# Fitting a minibinder to a PemK/MazF toxin

The target is a bacterial type II toxin-antitoxin system toxin of the PemK/MazF family: MILPIQIVLASLKAGAVIRMNTVFPDGSSAIKRLIVLTNKNEELVLALTTTSNINSPKRDYGKEDIFIKANSEKAFNLDTYIQLNRVIPINTEKIKIDYHQHELIILGEISVHLLEQVYQSIEKSELIEQKFISLILEEKIK

The starting design is a 68-residue minibinder: QKEYPDADFLYRVLPDLYKKLKRKEKEAKKSGSKKAMKKVKKEFAQYYKDKKIVTEGIKRDEEELKNQ

Structure prediction before any mutation:
């Protein structure tokens, strides 16, 4: 089933998990599972990246990154870290395009318990820009 | 494999969208704006079309799984 676009945008609420091609500041890209934090006026999504490449000797995991044991969350079938040091802004125009091209998949949502843990870690973060923290915490209150 | 989330997730998204539209309707009524009310009315009409597509799609997919 292909979802109507209004349903796609409504599904991008806090805790939603999407899989899409993600472009990083260095110009590289990779398909990533992202955890949606907010969907500002259905115009801008802020999301956290995740990584299942947890055994790389070059990876510097932050002490505040959150571990997900494989299959403990429906949307994550591998041992995974939620990367709290990077908020990815995604405009909803890109989301619409990528969904229509089958380049974006909605996987569901994380548990309430995990989402609360994510919010607590974001509130403590020294790595996330304050303007993003403000937007994200506004969504939590709703 | 999975092109869309679980039915349970979608069944939670639909009432959340409805509640959002009810809030927009309340705000439009308070504003007195005919333009805002017309926009909200169109959004409700689209919501019911979309709800039908989603709910019928879920039933169709569940029926297909029974036949495998």
């Amino acid at each position: 089933m292909i979802l109507p676009i209004q349903i796609v945008l409504a599904s991008l609420k806090a805790g939603a998990v999407i899989r899409m091609n993600t472009v990083f500041p260095d110009g590289s890209s990779a398909i990533k599972r992202l955890i949606v934090l907010t969907n500002k006026n259905e115009e801008l999504v802020l999301a956290l990246t995740t990584t299942s490449n947890i055994n790389s000797p070059k990876r510097d995991y932050g002490k505040e990154d959150i571990f997900i044991k494989a299959n403990s969350e429906k949307a994550f079938n591998l041992d995974t870290y939620i990367q709290l040091n990077r908020v990815i802004p995604i405009n909803t125009e890109k989301i619409k395009i990528d969904y229509h091209q089958h380049e974006l998949i909605i996987l569901g949502e994380i548990s309430v318990h995990l989402l609360e843990q994510v919010y607590q870690s974001i509130e403590k973060s020294e790595l996330i820009e304050q303007k993003f923290i403000s937007l994200i915490l506004e969504e939590k209150i709703k | 494999q999975k092109e869309y989330p679980d039915a349970d997730f979608l069944y939670r998204v639909l009432p959340d969208l409805y509640k959002k539209l009810k809030r927009k309707e309340k705000e439009a009524k308070k504003s007195g704006s005919k333009k805002a009310m017309k926009k909200v009315k169109k959004e409700f009409a689209q919501y019911y079309k979309d709800k039908k597509i989603v709910t019928e799609g879920i039933k169709r997919d569940e029926e297909e799984l029974k036949n495998q």

The site combines the target's N-terminal loop (Met1, Leu3, Pro4), the helix that follows (Gln6, Ile7, Ala10, Ser11) and a strand running from Ile105 to Glu109. Charged target residues, including Lys13, Glu42 and Lys74, lie around it. The binder covers this surface with a short N-terminal loop and two helices.

All structures here are computer models, and every outcome is a prediction from scoring them, not a measurement. Each mutant carries swaps in the binder and is compared with the incumbent, the best design so far.

## Where the two helices meet the target

What does Phe9Ile/Arg12Lys do to the starting design? The mutant is far inferior by the score. In the binder's first helix, Phe9 lies against the target's Ser11, Gly108 and Glu109, whereas Ile9 finds no lasting contact. Lys12 keeps the salt bridge that Arg12 makes to target Glu109. The lost ring is the likelier culprit, since a flat side chain can cover the surface over a glycine that a shorter, branched one may not reach.

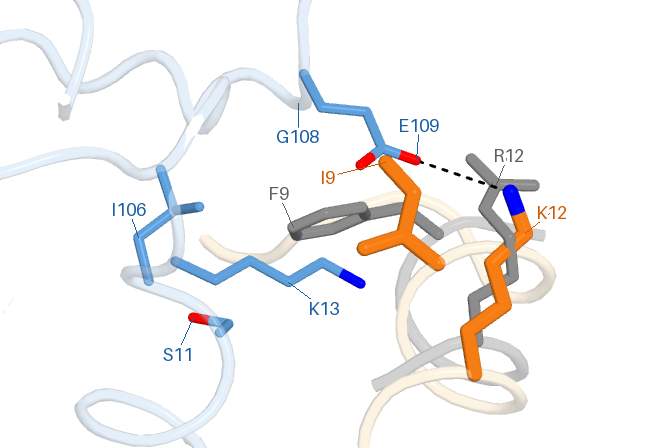
Phe9Ile/Arg12Lys near target Ser11, Gly108 and Glu109, with old side chains gray, new ones orange and target residues blue. These views use one predicted model apiece and draw its polar contacts as dashes; a bond that most other predictions lack is treated as absent in the text.

How does Asp16Gln/Val54Ile fare? By the score, it is inferior. Neutral Gln16 still touches the target's Lys13 but gives up the aspartate's salt bridge. In the second helix, Ile54 rests on target Pro4 and Ile7 just as valine does. Either the lost charge or the extra bulk could be responsible.

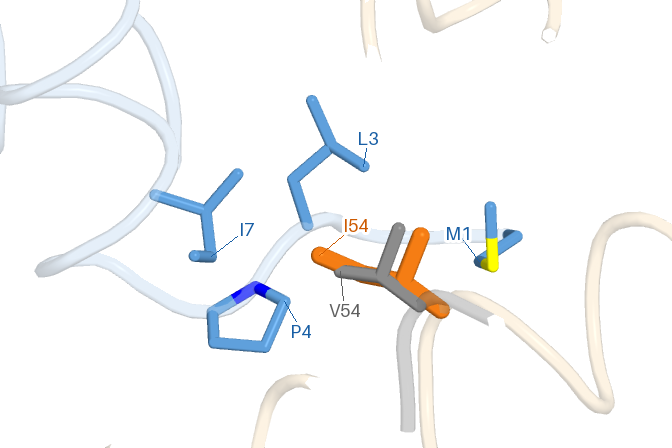
Val54Ile beside target Met1, Leu3, Pro4 and Ile7.

What about Glu43Gly/Tyr47Arg, both in the second helix? This pair is far inferior, and the model cannot place the binder with confidence. Glu43 has no stable target contact and Tyr47 only grazes target Gln6, so the contacts explain little. A flexible glycine and the loss of an aromatic ring may unsettle the binder's own fold.

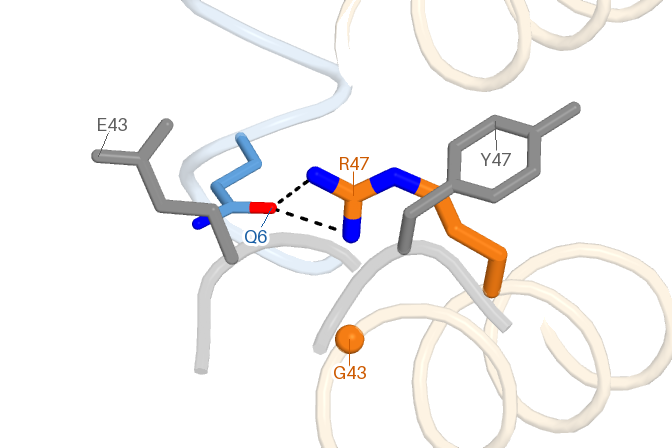
Tyr47Arg and Glu43Gly near target Gln6.

Where does Lys2Leu/Val54Ser land? It is inferior by a wide margin. Loop position 2 only brushes the target's strand with either side chain. Ser54 merely skims the target Pro4 and Ile7 that valine sits against, and binder Leu10 loses target Leu3, although Phe9 picks up target Ile106. A small polar residue probably leaves this greasy patch poorly covered.

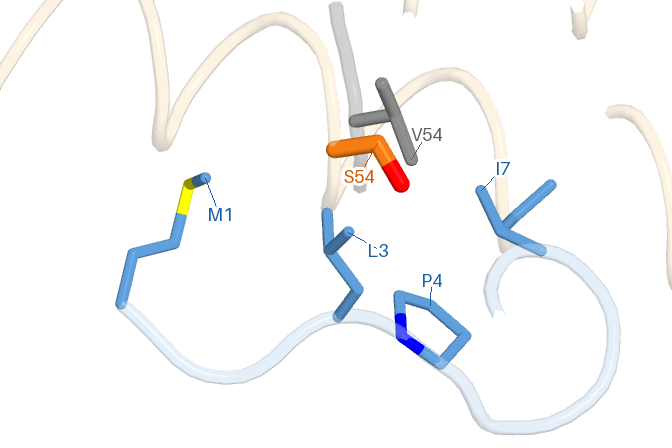
Val54Ser with target Met1, Leu3, Pro4 and Ile7.

What comes of Arg12Tyr/Gln46Tyr? The score rates it far inferior, and no reliable pose emerges. Tyrosine cannot supply the positive charge that pairs Arg12 with target Glu109. Gln46, in the second helix, has only a glancing contact with target Gln6, but a large ring there could also contribute.

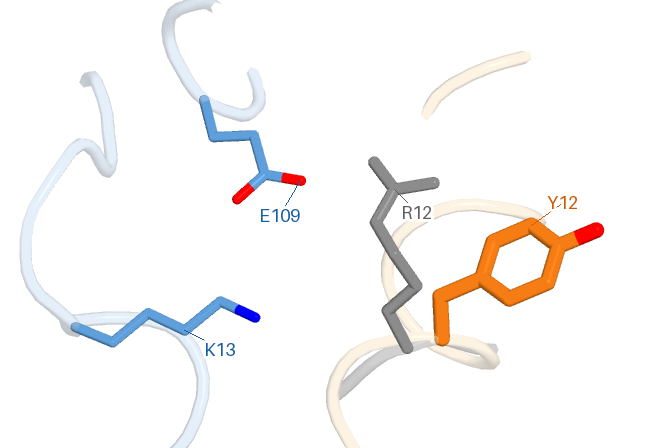
Arg12Tyr, laid onto the earlier design's pose, near target Lys13 and Glu109.

## The charged rim and the binder's loop

How does Asp16Glu/Lys52Pro compare? It is superior by the score and becomes the incumbent. The longer Glu16 keeps the salt bridge to target Lys13 and also lies against that side chain. Position 52 makes no steady target contact before or after. In the binder's loop, Pro5 loses its packing on target Ile106, while Glu3 gains salt bridges to target Arg19 and Arg33 and contact with Leu107. Proline usually disturbs a helix and might adjust the binder's seating, but the two swaps are not separated here.

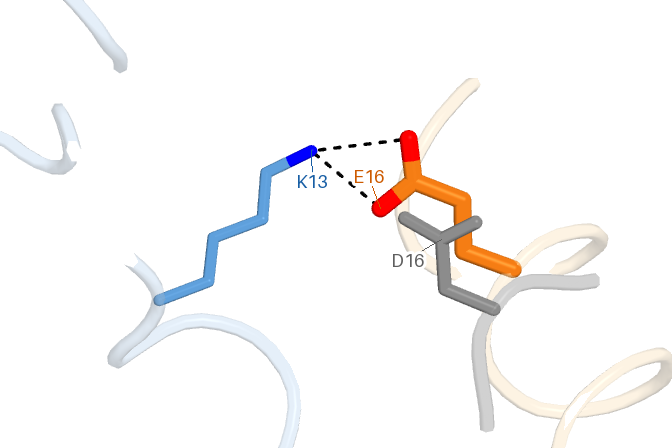
Asp16Glu next to target Lys13.

What happens with Arg12Lys/Glu16Asp? The score is about level, so the incumbent stays. Both salt bridges survive, to target Glu109 and Lys13, suggesting that charge matters more than side-chain shape at these positions. This also points to Phe9Ile as the cause of the first mutant's drop, and argues against crediting Glu16 alone for the recent gain.

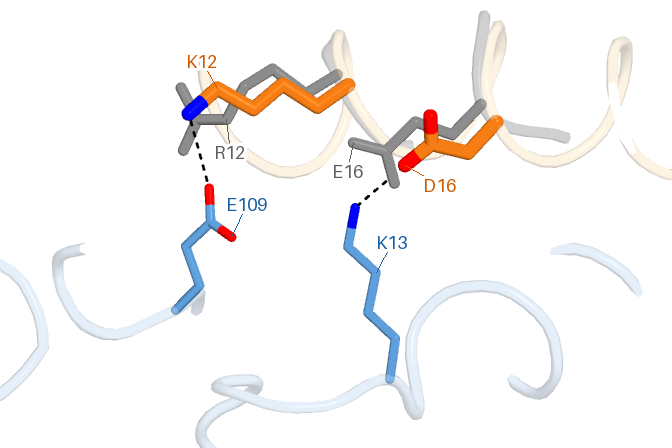
Arg12Lys and Glu16Asp facing target Glu109 and Lys13.

And Glu3Pro/Asp61Asn? This mutant is inferior. Pro3 still touches target Ile105 but loses Leu107 and cannot pair with the two arginines. Binder Asp6 also loses a backbone hydrogen bond to target Leu107, and Asp8 its salt bridge to target Lys74. New packing by binder Tyr4 and Pro5 apparently does not compensate. Near the end of the second helix, Asn61 gives up only a faint contact with target Met1, so the loop seems the main source of trouble.

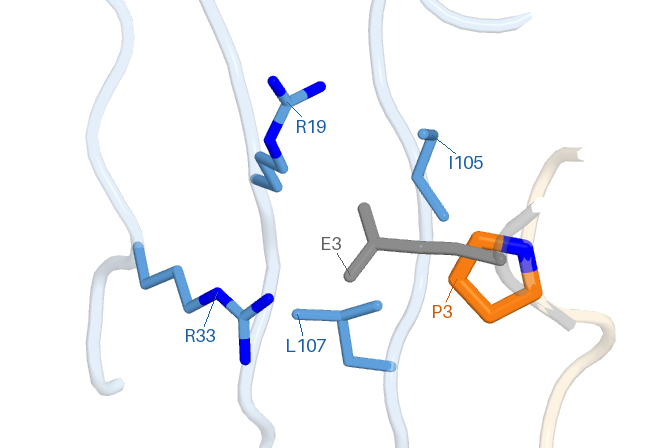
Glu3Pro among target Arg19, Arg33, Ile105 and Leu107.

What is the effect of Asp8Thr/Tyr47Asn? It comes out far inferior, with an uncertain placement on the target. Threonine removes the charge that Asp8, early in the first helix, offers to target Lys74. This is also the second mutant to lose both the ring at 47 and a dependable pose, which hints at a structural role for that ring, though neither isolates it.

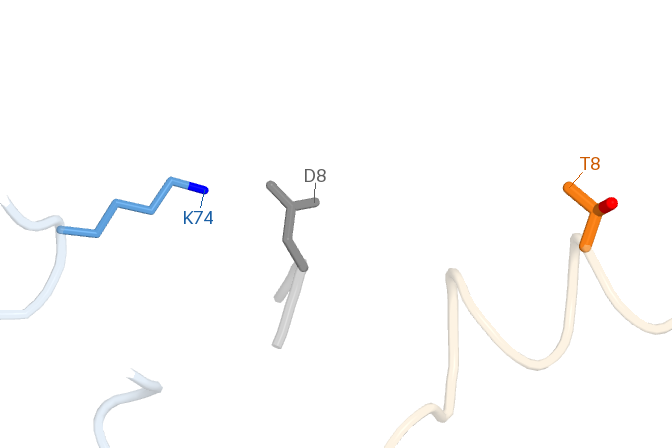
Asp8Thr, overlaid on the earlier design's pose, beside target Lys74.

## Around the target's N-terminus and strand

How does the score treat Asp50Thr/Asp61Ile? It finds the mutant inferior. In the second helix, Thr50 preserves the aspartate's packing on target Pro4 and Ile7 and its hydrogen bond to Gln6, while Ile61 settles against target Met1. Binder Val13 and Leu14 even gain contact with target Ile7. However, binder Asp6 loses its backbone bond to target Leu107 and Val54 loses target Leu3, so the new packing may come at the cost of a shifted fit.

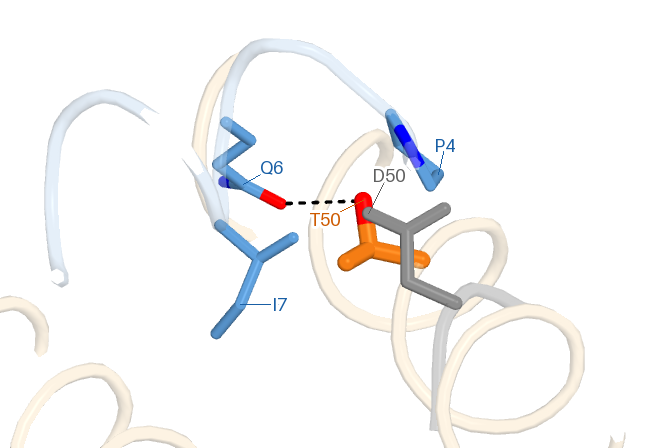
Asp50Thr against target Pro4, Gln6 and Ile7.

What does Pro5Val/Glu16Asp change? By the score, next to nothing, and the incumbent is kept. In the loop, Val5 rests on target Ile106, which proline only brushes, while binder Asp50 loses its hydrogen bond to target Gln6. Asp16 again holds the salt bridge to target Lys13, so either acid appears to serve.

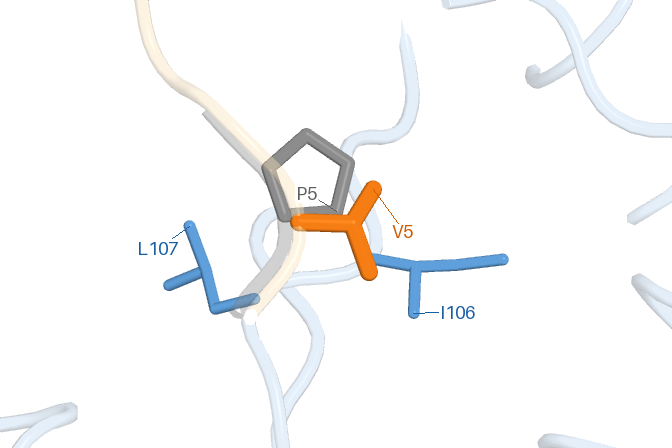
Pro5Val beside target Ile106 and Leu107.

Where does Glu43Gln/Val54Gln stand? It is far inferior, and the model settles on no trustworthy pose. Glu43 only grazes target Gln6, whereas Val54 nestles against target Leu3 and Ile7. As with serine, a polar group at 54 probably suits these hydrocarbon neighbors badly, though the swap at 43 may share the blame.

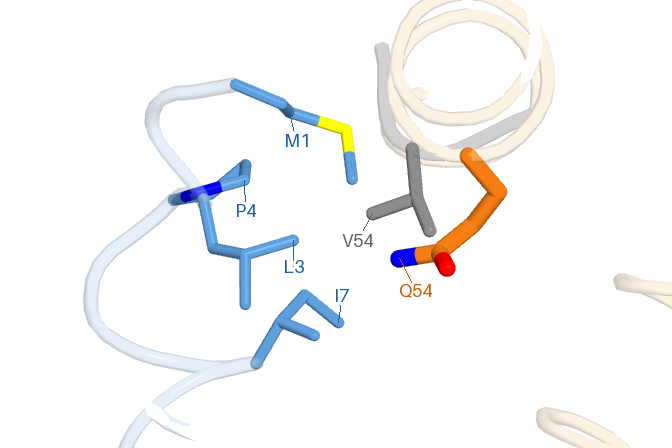
Val54Gln, placed on the earlier design's pose, with target Met1, Leu3, Pro4 and Ile7.

What follows from Pro15Val/Asp50Asn? The mutant is superior by the score and takes over as incumbent. Asn50 keeps the contacts with target Pro4, Ile7 and Gln6, and the backbones of binder Glu43 and Tyr47 now hydrogen-bond to that glutamine too. A neutral amide may be easier to bury than a carboxylate. Position 15 has no steady target contact either way, but removing proline could make the first helix more regular, so either swap may help.

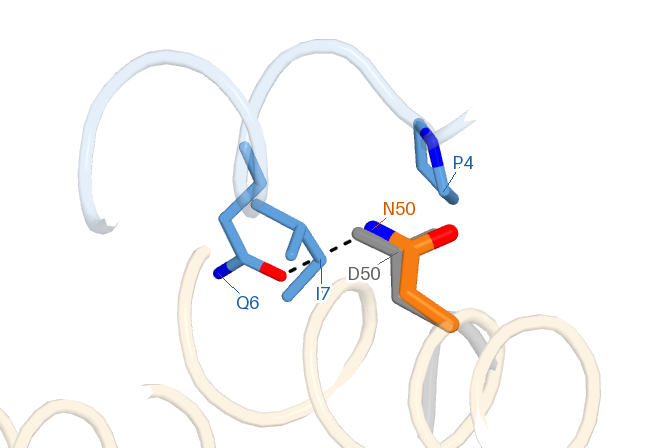
Asp50Asn with target Pro4, Gln6 and Ile7.

How does Tyr47Phe/Gly57Ser do? It is inferior, though the binder still has a pose. Phe47 keeps the backbone bond to target Gln6, and Ser57, further along the second helix, adds packing on target Met1. The losses lie elsewhere: binder Glu3, Asp6 and Asp8 lose their bonds to target Arg33, Leu107 and Lys74, respectively. The local contacts do not reveal which swap causes this.

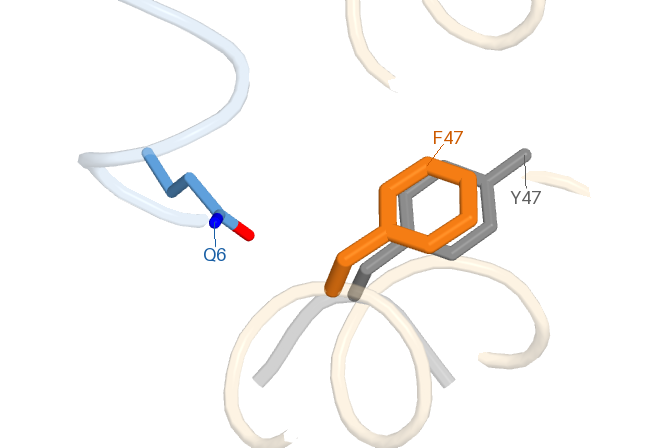
Tyr47Phe near target Gln6.

What of Asn50Val/Asp61Leu? The score makes it far inferior. Val50 still covers target Pro4 and Ile7, but its side chain cannot hydrogen-bond to Gln6. Asp61 in this incumbent bonds to the backbone of target Met1 and packs against it, whereas Leu61 scarcely reaches it. Binder Lys20 also loses its salt bridge to target Glu42. Despite new contacts from the binder's first two residues, stripping out these polar anchors appears costly.

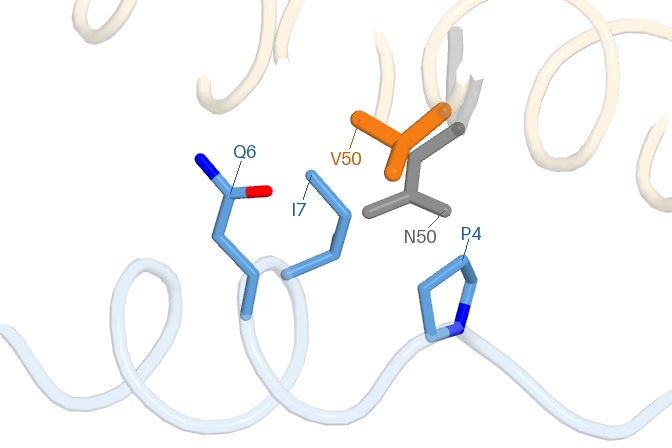
Asn50Val facing target Pro4, Gln6 and Ile7.

## Along the first helix

What is the result of Tyr4Trp/Phe9Tyr? This pair is inferior by the score. In the loop, Trp4 trades a light touch on target Leu107 for packing on Met1. Tyr9 keeps the phenylalanine's contacts and adds a hydrogen bond to the backbone of target Ser11. These gains do not explain the drop, although the larger side chains may fit less comfortably.

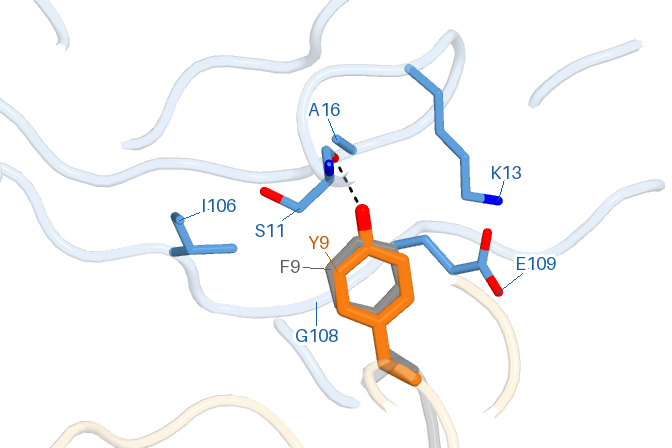
Phe9Tyr surrounded by target Ser11, Lys13, Ala16, Ile106, Gly108 and Glu109.

How does Lys20Tyr/Arg60Met turn out? It is inferior to the incumbent. Lys20, in the first helix, forms a salt bridge with target Glu42, which the uncharged Tyr20 hardly touches. Binder Phe9 also loses contact with target Lys13. Position 60 has no lasting target contact with either residue, making the missing charge pair the simplest explanation.

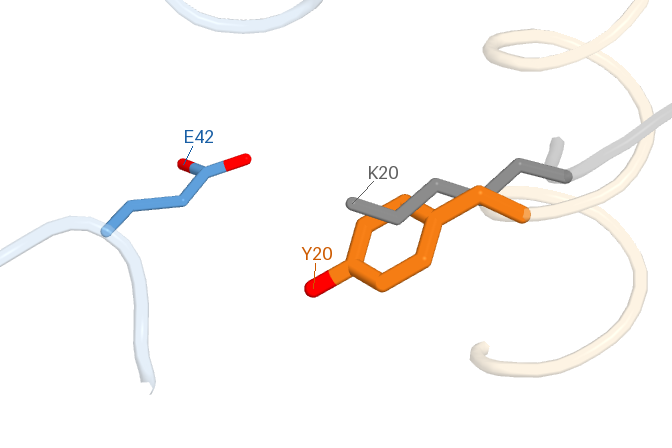
Lys20Tyr beside target Glu42.

## What this target wants

The best design carries Pro15Val/Asp16Glu/Asp50Asn/Lys52Pro. It is far superior to the start by the score, and its predicted interface is confident.

Its sequence is: QKEYPDADFLYRVLVELYKKLKRKEKEAKKSGSKKAMKKVKKEFAQYYKNKPIVTEGIKRDEEELKNQ

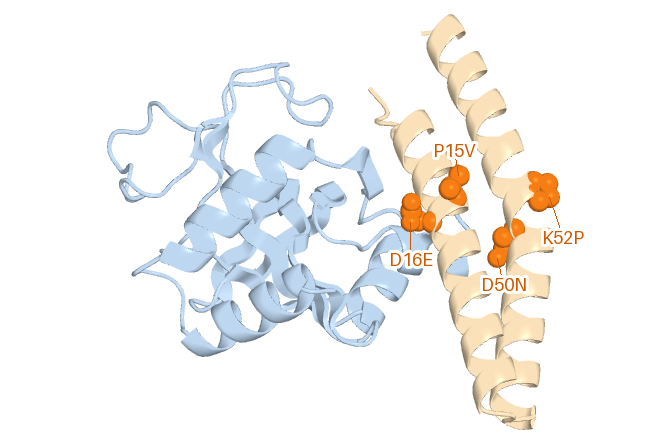
The final complex, with the target pale blue, the binder pale orange and the side chains that differ from the start as orange spheres.

The predictions favor a hydrophobic center. Binder Phe9 covers target Ser11 and Gly108, while Leu10, Val13, Leu17, Ile53 and Val54 cover the target's N-terminal loop and helix. Position 54 does best as a compact, nonpolar valine. Beside it, position 50 seems to need a side chain that both packs and hydrogen-bonds to target Gln6, as asparagine does, and Asp61 secures target Met1.

Around that center, the models favor complementary charges. Binder Glu3 pairs with target Arg19 and Arg33, Asp6 and Asp8 with Lys74, a basic residue at 12 with Glu109, and Lys20 with Glu42. Either acid is tolerated at 16, near target Lys13, though that contact is not a steady feature of the final model.

Because the swaps come in pairs, the warnings remain inferences. The predictions argue against polar residues at 54, hydrophobic ones at 61, replacing Phe9 or Tyr47, neutralizing the rim, and disturbing the loop's backbone bond to target Leu107. They also favor judging the whole interface, since added local packing repeatedly comes with losses elsewhere.